A nanobody against a putative restriction endonuclease domain

The surface our nanobody covers combines a strand, neighboring helices and loops, and a largely hydrophobic patch near the chain's end. It belongs to a putative restriction endonuclease domain-containing protein from Oscillatoriales. Every structure and binding outcome here is computed, not measured.

Target: MSLHFARLKTIEKRQQYEQRGIREYWIVDPQARVVMLMVLVNGSYQATEFTGNQQIISRTFPELKLTAEQVLEAA

Starting nanobody: QVQLVESGGGLVQAGGSLRLSCAASGYTSRRLLMGWFRQAPGKEREGVAAMLIRNGLTLYADSVKGRFTISRDKGKNTVYLQMDSLKPEDTATYYCAAMEFTEYEPSEPQWGQGTQVTVSS

Predicted complex (target, then binder):
């Protein structure tokens, strides 16, 4: 699947999540080696990317020292 | 549909032990992050322990390291939390959570209904 089609599906899902008020969701990109967290702030999502040994900052997994590399290796 | 069922909560005296279980159904892969969270009245929900199911990597909050152990049934999406040396501050509702990684698609955690753990002094 090309990156263009993957991004298009993500846009549609983001809009559905905004309507549902989903506070946080993740996108795992194995090709770019990135874990992206989308956090709902004032009705719109703000994106934060995590790579390598960066600790993922997440309300879903507070207090757990989970790194982007650990997620990507298990994906 | 995806479902998470927790069990094993109860009342126990300080220094005692409990074992929680969480059975996940409706997932089609082992690309899962499964974990335990807790929430005491008036406090925010906090992470306790988690496992990356595919490779078995475990993670613990500092407050429970050495006392709690997360484990799994081989070949199943069931995780356990063995809680030893329990303290009154461990009193909380414990929730199982799971998140399936879907490449390039948004993923959100799914939550169980919660099980109460009460530790009396």
């Amino acid at each position: 699947m090309s990156l263009h089609f993957a991004r298009l599906k993500t846009i549609e899902k983001r809009q559905q999540y905004e309507q549902r008020g989903i506070r946080e969701y993740w996108i795992v990109d194995p090709q770019a080696r990135v874990v992206m967290l989308m956090v709902l702030v004032n009705g719109s999502y703000q994106a934060t990317e995590f790579t390598g040994n960066q600790q993922i900052i997440s309300r879903t997994f507070p207090e757990l020292k989970l790194t982007a590399e650990q997620v990507l290796e298990a994906a | 549909q995806v479902q998470l069922v927790e069990s094993g909560g109860g009342l126990v005296q300080a220094g005692g032990s409990l074992r929680l279980s969480c059975a996940a159904s409706g997932y089609t892969s082992r690309r899962l992050l499964m974990g335990w969270f807790r929430q005491a009245p008036g406090k925010e929900r906090e992470g306790v322990a988690a496992m990356l199911i595919r490779n078995g990597l475990t993670l613990y909050a500092d407050s429970v390291k050495g006392r709690f152990t997360i484990s799994r049934d081989k070949g199943k999406n069931t995780v356990y939390l063995q809680m030893d040396s329990l303290k009154p501050e461990d009193t909380a509702t414990y929730y199982c959570a799971a998140m399936e990684f879907t490449e390039y698609e948004p993923s959100e955690p799914q939550w169980g209904q919660g099980t109460q753990v009460t530790v009396s002094s």

Numbering runs sequentially along each chain, without an antibody scheme. Each step makes swaps in the nanobody and is compared with the reference, the best design so far.

Problem: Is N to E at position 55 a predicted upgrade for binding?

Solution: No, it's a downgrade. In CDR2, asparagine only grazes target A74, while glutamate rests against it. However, binder G47 and R54 lose hydrogen bonds to the backbone of target P62 and A75, which may outweigh that gain.

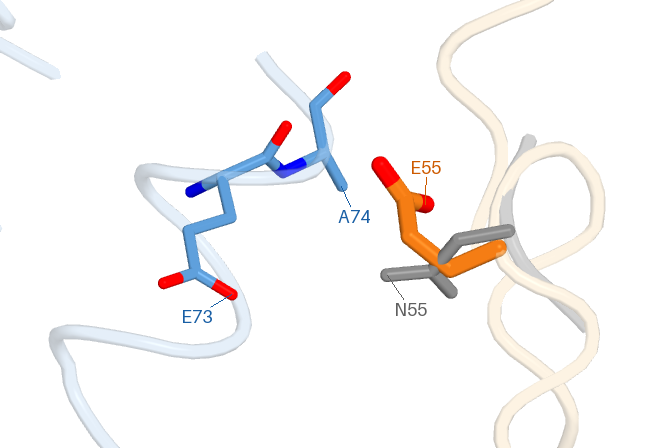
N to E at position 55 near target E73 and A74, with the old side chain gray, the new one orange and the target blue. Here and below, any dashes link polar atoms that lie close in one sampled model; some don't hold up in repeat predictions, and the text doesn't count them.

Problem: Is P to I at position 106 predicted to be affinity-enhancing, affinity-reducing or neutral?

Solution: Affinity-reducing. This CDR3 proline nestles against target T10, K13, Y17 and Y25. Isoleucine loses T10, and binder E108 loses its salt bridge to target R20. Proline's ring may hold the loop in a suitable shape.

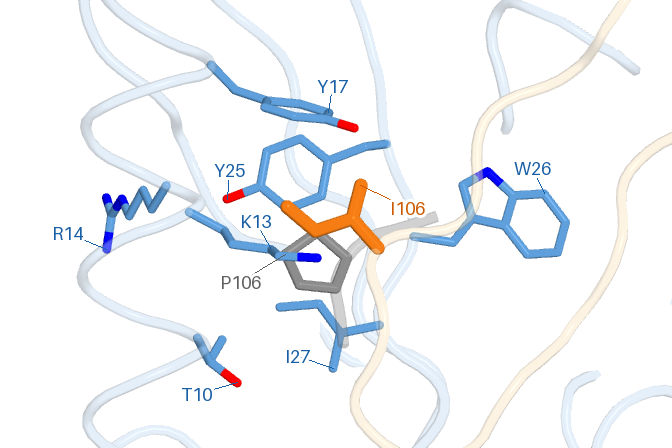
P to I at position 106, with target T10, K13, Y17 and Y25.

Problem: Would L to I at position 33, with F to Y at 101, hurt the predicted grip?

Solution: Yes, it would weaken. In CDR1, isoleucine keeps target F61 and adds W26. In CDR3, tyrosine keeps target V71 but trades V28 for A74, hydrogen-bonding to its backbone. The contacts don't explain the decline, and we cannot separate the swaps.

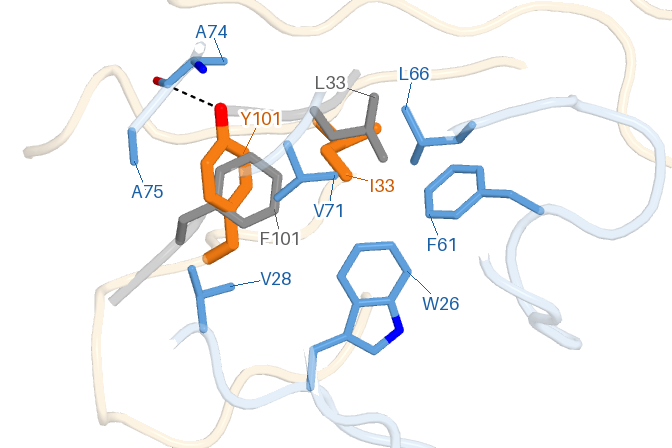
L to I at 33 and F to Y at 101, with target W26, V28, F61 and A74.

Problem: Assume E to D at position 103 and Y to W at 104. Is binding predicted to drop?

Solution: No, it stays about level. Either CDR3 acid leans on target P30. Tryptophan keeps tyrosine's packing against target A6, D29 and P30 and its backbone bond to V28, exchanging a hydrogen bond with T10 for one with D29. Similar chemistry plausibly gives a similar result.

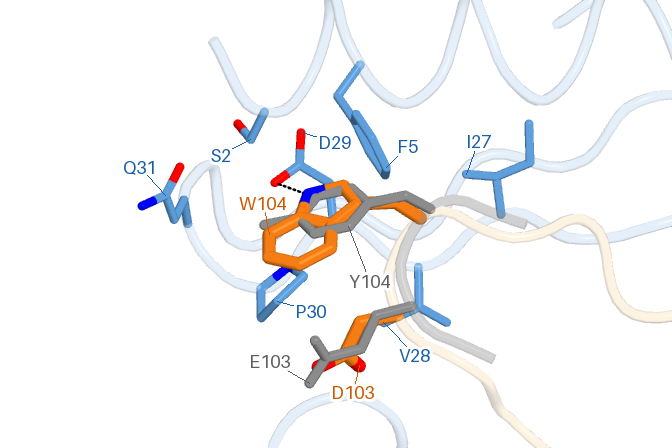
E to D at 103 and Y to W at 104, with target V28, D29 and P30.

Problem: With L to R at position 59 and F to Y at 101, is the modelled binder less sticky?

Solution: Yes, less sticky. In CDR2, leucine's contact with target L66 gives way to arginine touching L64 and hydrogen-bonding to Q70. Tyrosine again bonds to target A74 but leaves V71, and binder D62 loses its salt bridge to target K65. Added polarity may suit this oily patch poorly, though neither swap is tested alone.

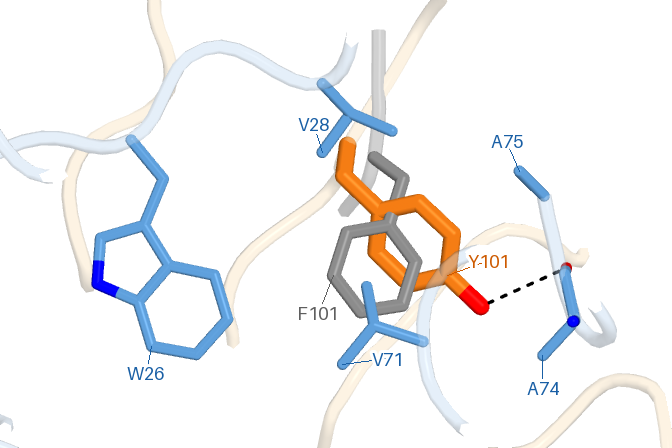
F to Y at position 101, with target V28, V71, A74 and A75.

Problem: With Y to G at position 104, is predicted binding increased, decreased or unchanged?

Solution: Increased, and this becomes the reference. Glycine gives up the ring's packing and the bond to target T10, retaining only the backbone hydrogen bond with V28. Binder L52 also gains target V71. Perhaps glycine's flexibility lets CDR3 settle more comfortably along the strand.

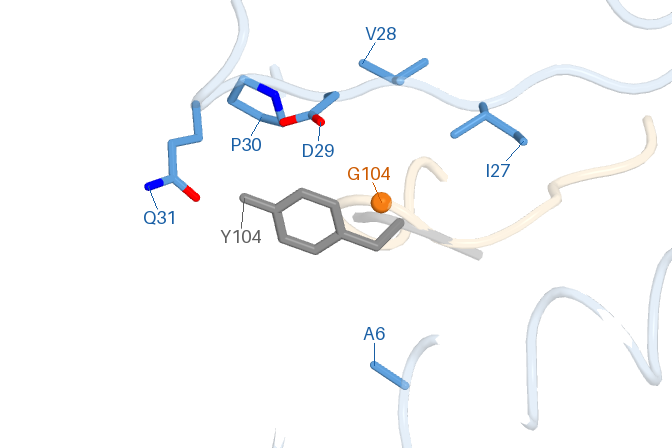
Y to G at position 104, with target A6, V28, D29 and P30.

Problem: Is A to G at position 50, with L to I at 52, a predicted upgrade?

Solution: No, it's a large downgrade. Both sit in CDR2, where position 50 hardly reaches target L64 either way. Leucine 52 covers target Q70, V71 and A74, but isoleucine keeps only A74. Its earlier branch point may fit poorly, although the glycine could contribute.

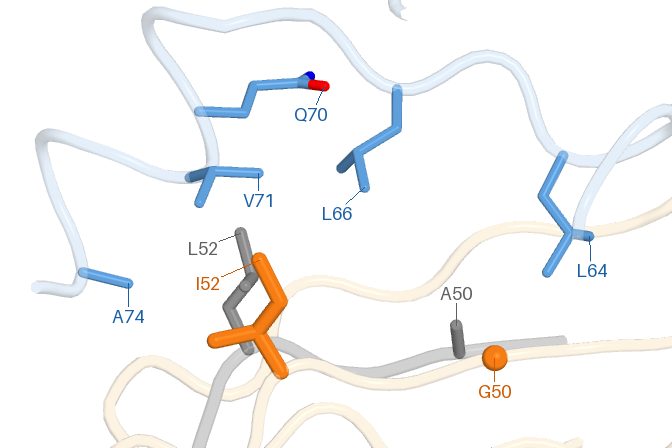
A to G at 50 and L to I at 52, with target L64, Q70, V71 and A74.

Problem: Is S to A at position 107, with P to N at 109, predicted to enhance affinity, reduce it or be neutral?

Solution: It enhances affinity, and the reference now carries both CDR3 swaps. Alanine preserves serine's backbone bond with target W26, while asparagine largely releases proline's contact with T60. Binder L33 shifts from target F61 to W26, and binder F101 gains target A75. The interface may be reseating, but neither swap can take sole credit.

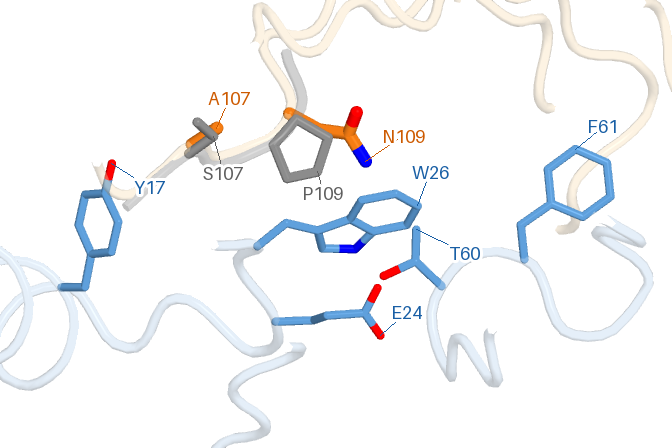
S to A at 107 and P to N at 109, with target W26 and T60.

Problem: Would G to E at position 104 hurt the predicted grip?

Solution: Yes, severely. The backbone bond to target V28 disappears, and glutamate only brushes target K13 and Y17. The loop appears displaced from the strand.

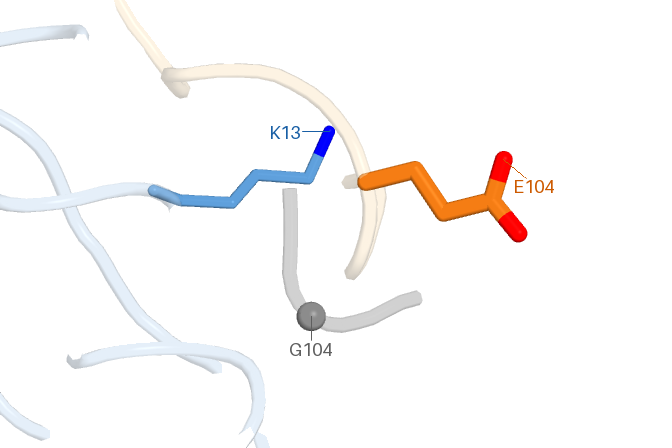
G to E at position 104 near target K13, with the old binder laid onto the new pose.

Problem: Assume P to L at position 106 and E to P at 108. Is binding predicted to drop?

Solution: Yes, sharply. Leucine abandons proline's helix-and-strand pocket for target W26 and V28. Proline 108 still touches target Y17 and I22 but cannot replace glutamate's salt bridge to R20. Either CDR3 loss could matter.

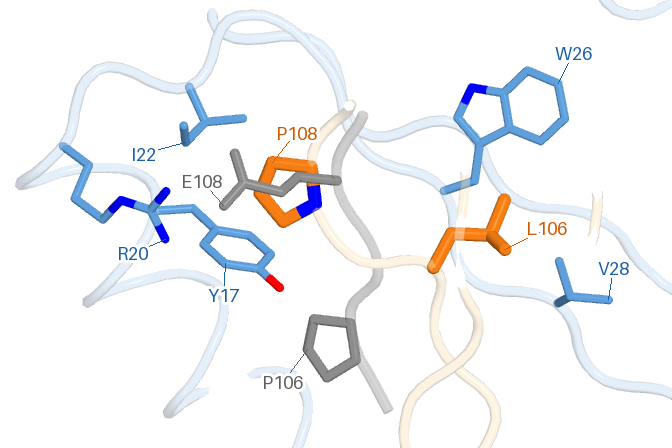
P to L at 106 and E to P at 108, with target Y17, R20, W26 and V28 and the old binder laid onto the new pose.

Problem: With L to H at position 33, is the modelled binder less sticky?

Solution: Yes, much less. Leucine lies against target W26 and L66, whereas histidine finds no lasting contact. A polar ring probably suits these hydrophobic neighbors badly.

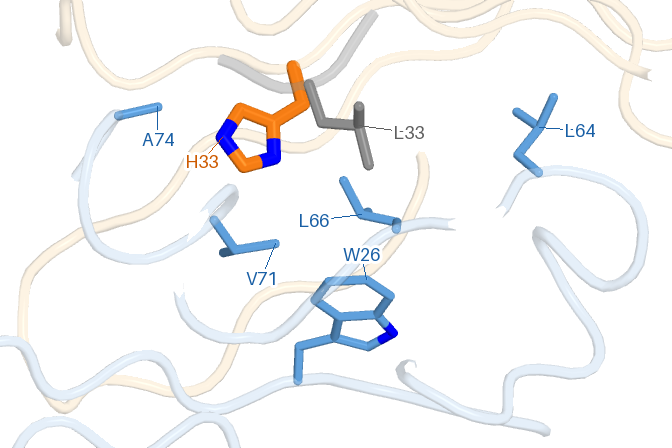
L to H at position 33, with target W26 and L66.

Problem: With L to F at position 52, is predicted binding increased, decreased or unchanged?

Solution: Greatly decreased. Phenylalanine keeps target L66 and A74 but exchanges Q70 for V71, and binder L33 loses target W26. As the earlier isoleucine also suggests, this site may need leucine's shape as well as its hydrophobicity.

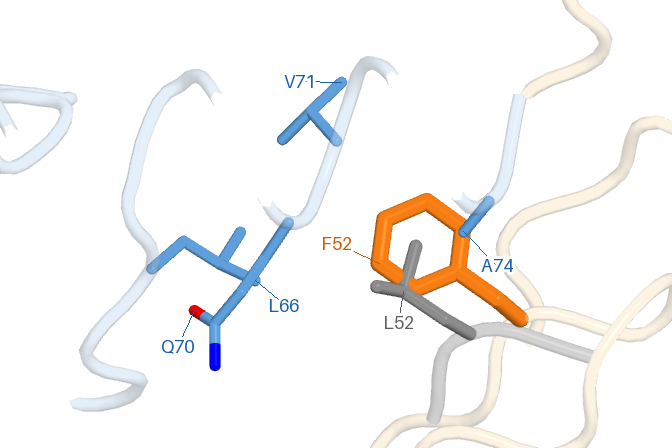
L to F at position 52, with target L66, Q70, V71 and A74.

Problem: Is R to K at position 31, with G to S at 104, a predicted upgrade?

Solution: No, it's a downgrade. In CDR1, lysine touches target A75 as arginine does, and serine keeps the backbone bond to target V28. Binder L33 slips from target W26 to F61, and binder E103 stops packing against target Q31, suggesting an altered fit.

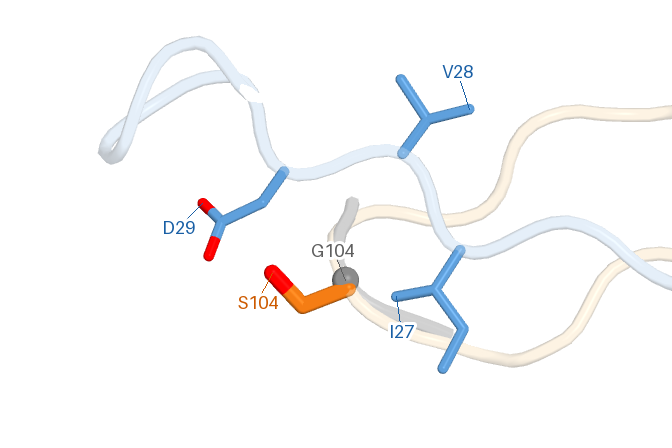
G to S at position 104, with target I27, V28 and D29.

Problem: On the current reference, is P to I at position 106 predicted to be affinity-enhancing, affinity-reducing or neutral?

Solution: Strongly affinity-reducing. Proline here also reaches target I27, and isoleucine loses both that and T10. Binder framework residue F37 leaves target T60 and F61, so the disturbance seems to spread.

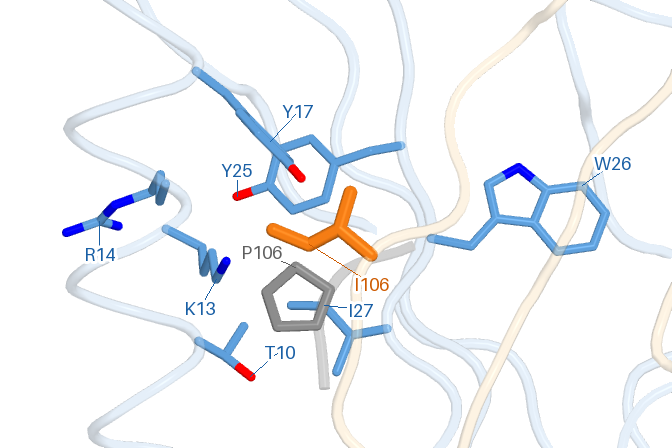
P to I at position 106, with target T10, Y17, Y25 and I27.

Problem: Would E to V at position 103, with A to I at 107, hurt the predicted grip?

Solution: Yes, badly. Valine keeps target P30 and removes a negative charge near D29, but forfeits glutamate's packing and hydrogen bond with Q31. Isoleucine keeps the backbone bond to target W26 and adds V28. Lost polar contact or added bulk could be responsible.

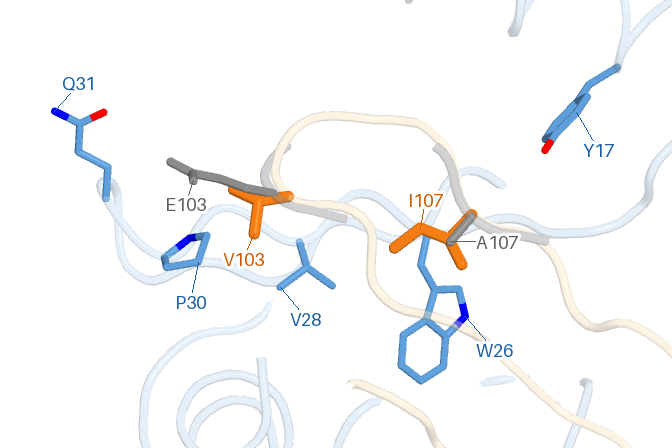
E to V at 103 and A to I at 107, with target W26, V28, P30 and Q31.

Problem: Assume G to S at position 104 alone. Is binding predicted to drop?

Solution: Yes. The backbone bond to target V28 survives and binder L33 gains target F61, so contacts offer no explanation. Since even serine falls short, glycine's backbone freedom may be what counts.

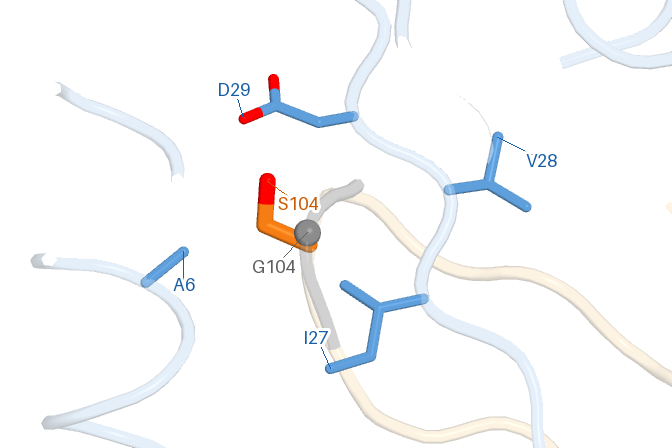
G to S at position 104, with target I27, V28 and D29.

Problem: With P to H at position 106, is the modelled binder less sticky?

Solution: Yes, far less. Histidine retains target K13, Y17, Y25 and I27 but, like every replacement tried here, loses T10. Proline's compact rigidity again seems important.

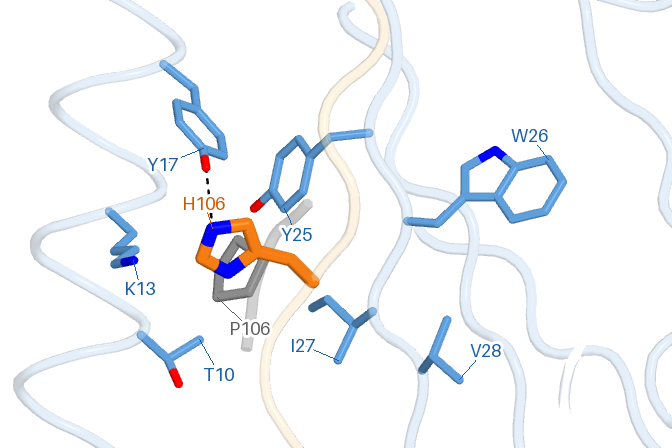
P to H at position 106, with target T10, K13, Y17 and Y25.

The best design carries Y to G at 104, S to A at 107 and P to N at 109. Its predicted binding is far better than the start's, with a confidently modelled interface.

Final nanobody: QVQLVESGGGLVQAGGSLRLSCAASGYTSRRLLMGWFRQAPGKEREGVAAMLIRNGLTLYADSVKGRFTISRDKGKNTVYLQMDSLKPEDTATYYCAAMEFTEGEPAENQWGQGTQVTVSS

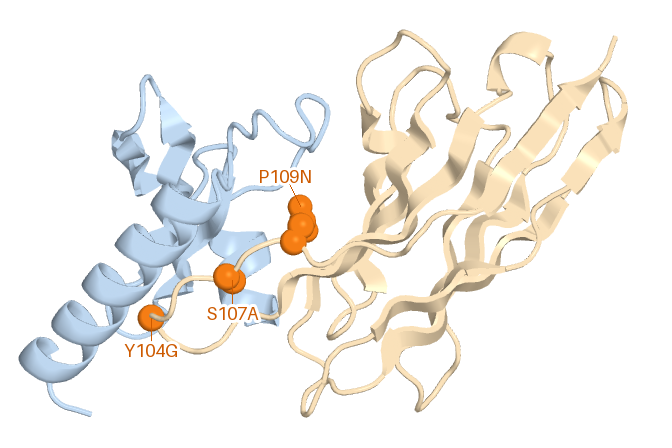
The final complex, target pale blue and binder pale orange, with changed side chains as orange spheres.

What does this target want? The predictions favor a CDR3 that pairs its backbone with target V28 and W26, using glycine at 104 and a small residue at 107, here alanine accompanied by asparagine 109. They favor proline 106 between helix and strand, and leucines 33 and 52 on the hydrophobic patch around target L66. The best design also keeps leucine 59 and phenylalanine 101 on that patch, with glutamates 103, 105 and 108 meeting target Q31, K9 and R20, though these are not tested singly.

The predictions argue against replacing glycine 104 or proline 106, putting a polar ring at 33, or adding aromatic bulk at 52. They also caution against simply collecting contacts, since removing a well-connected tyrosine improves computed binding here.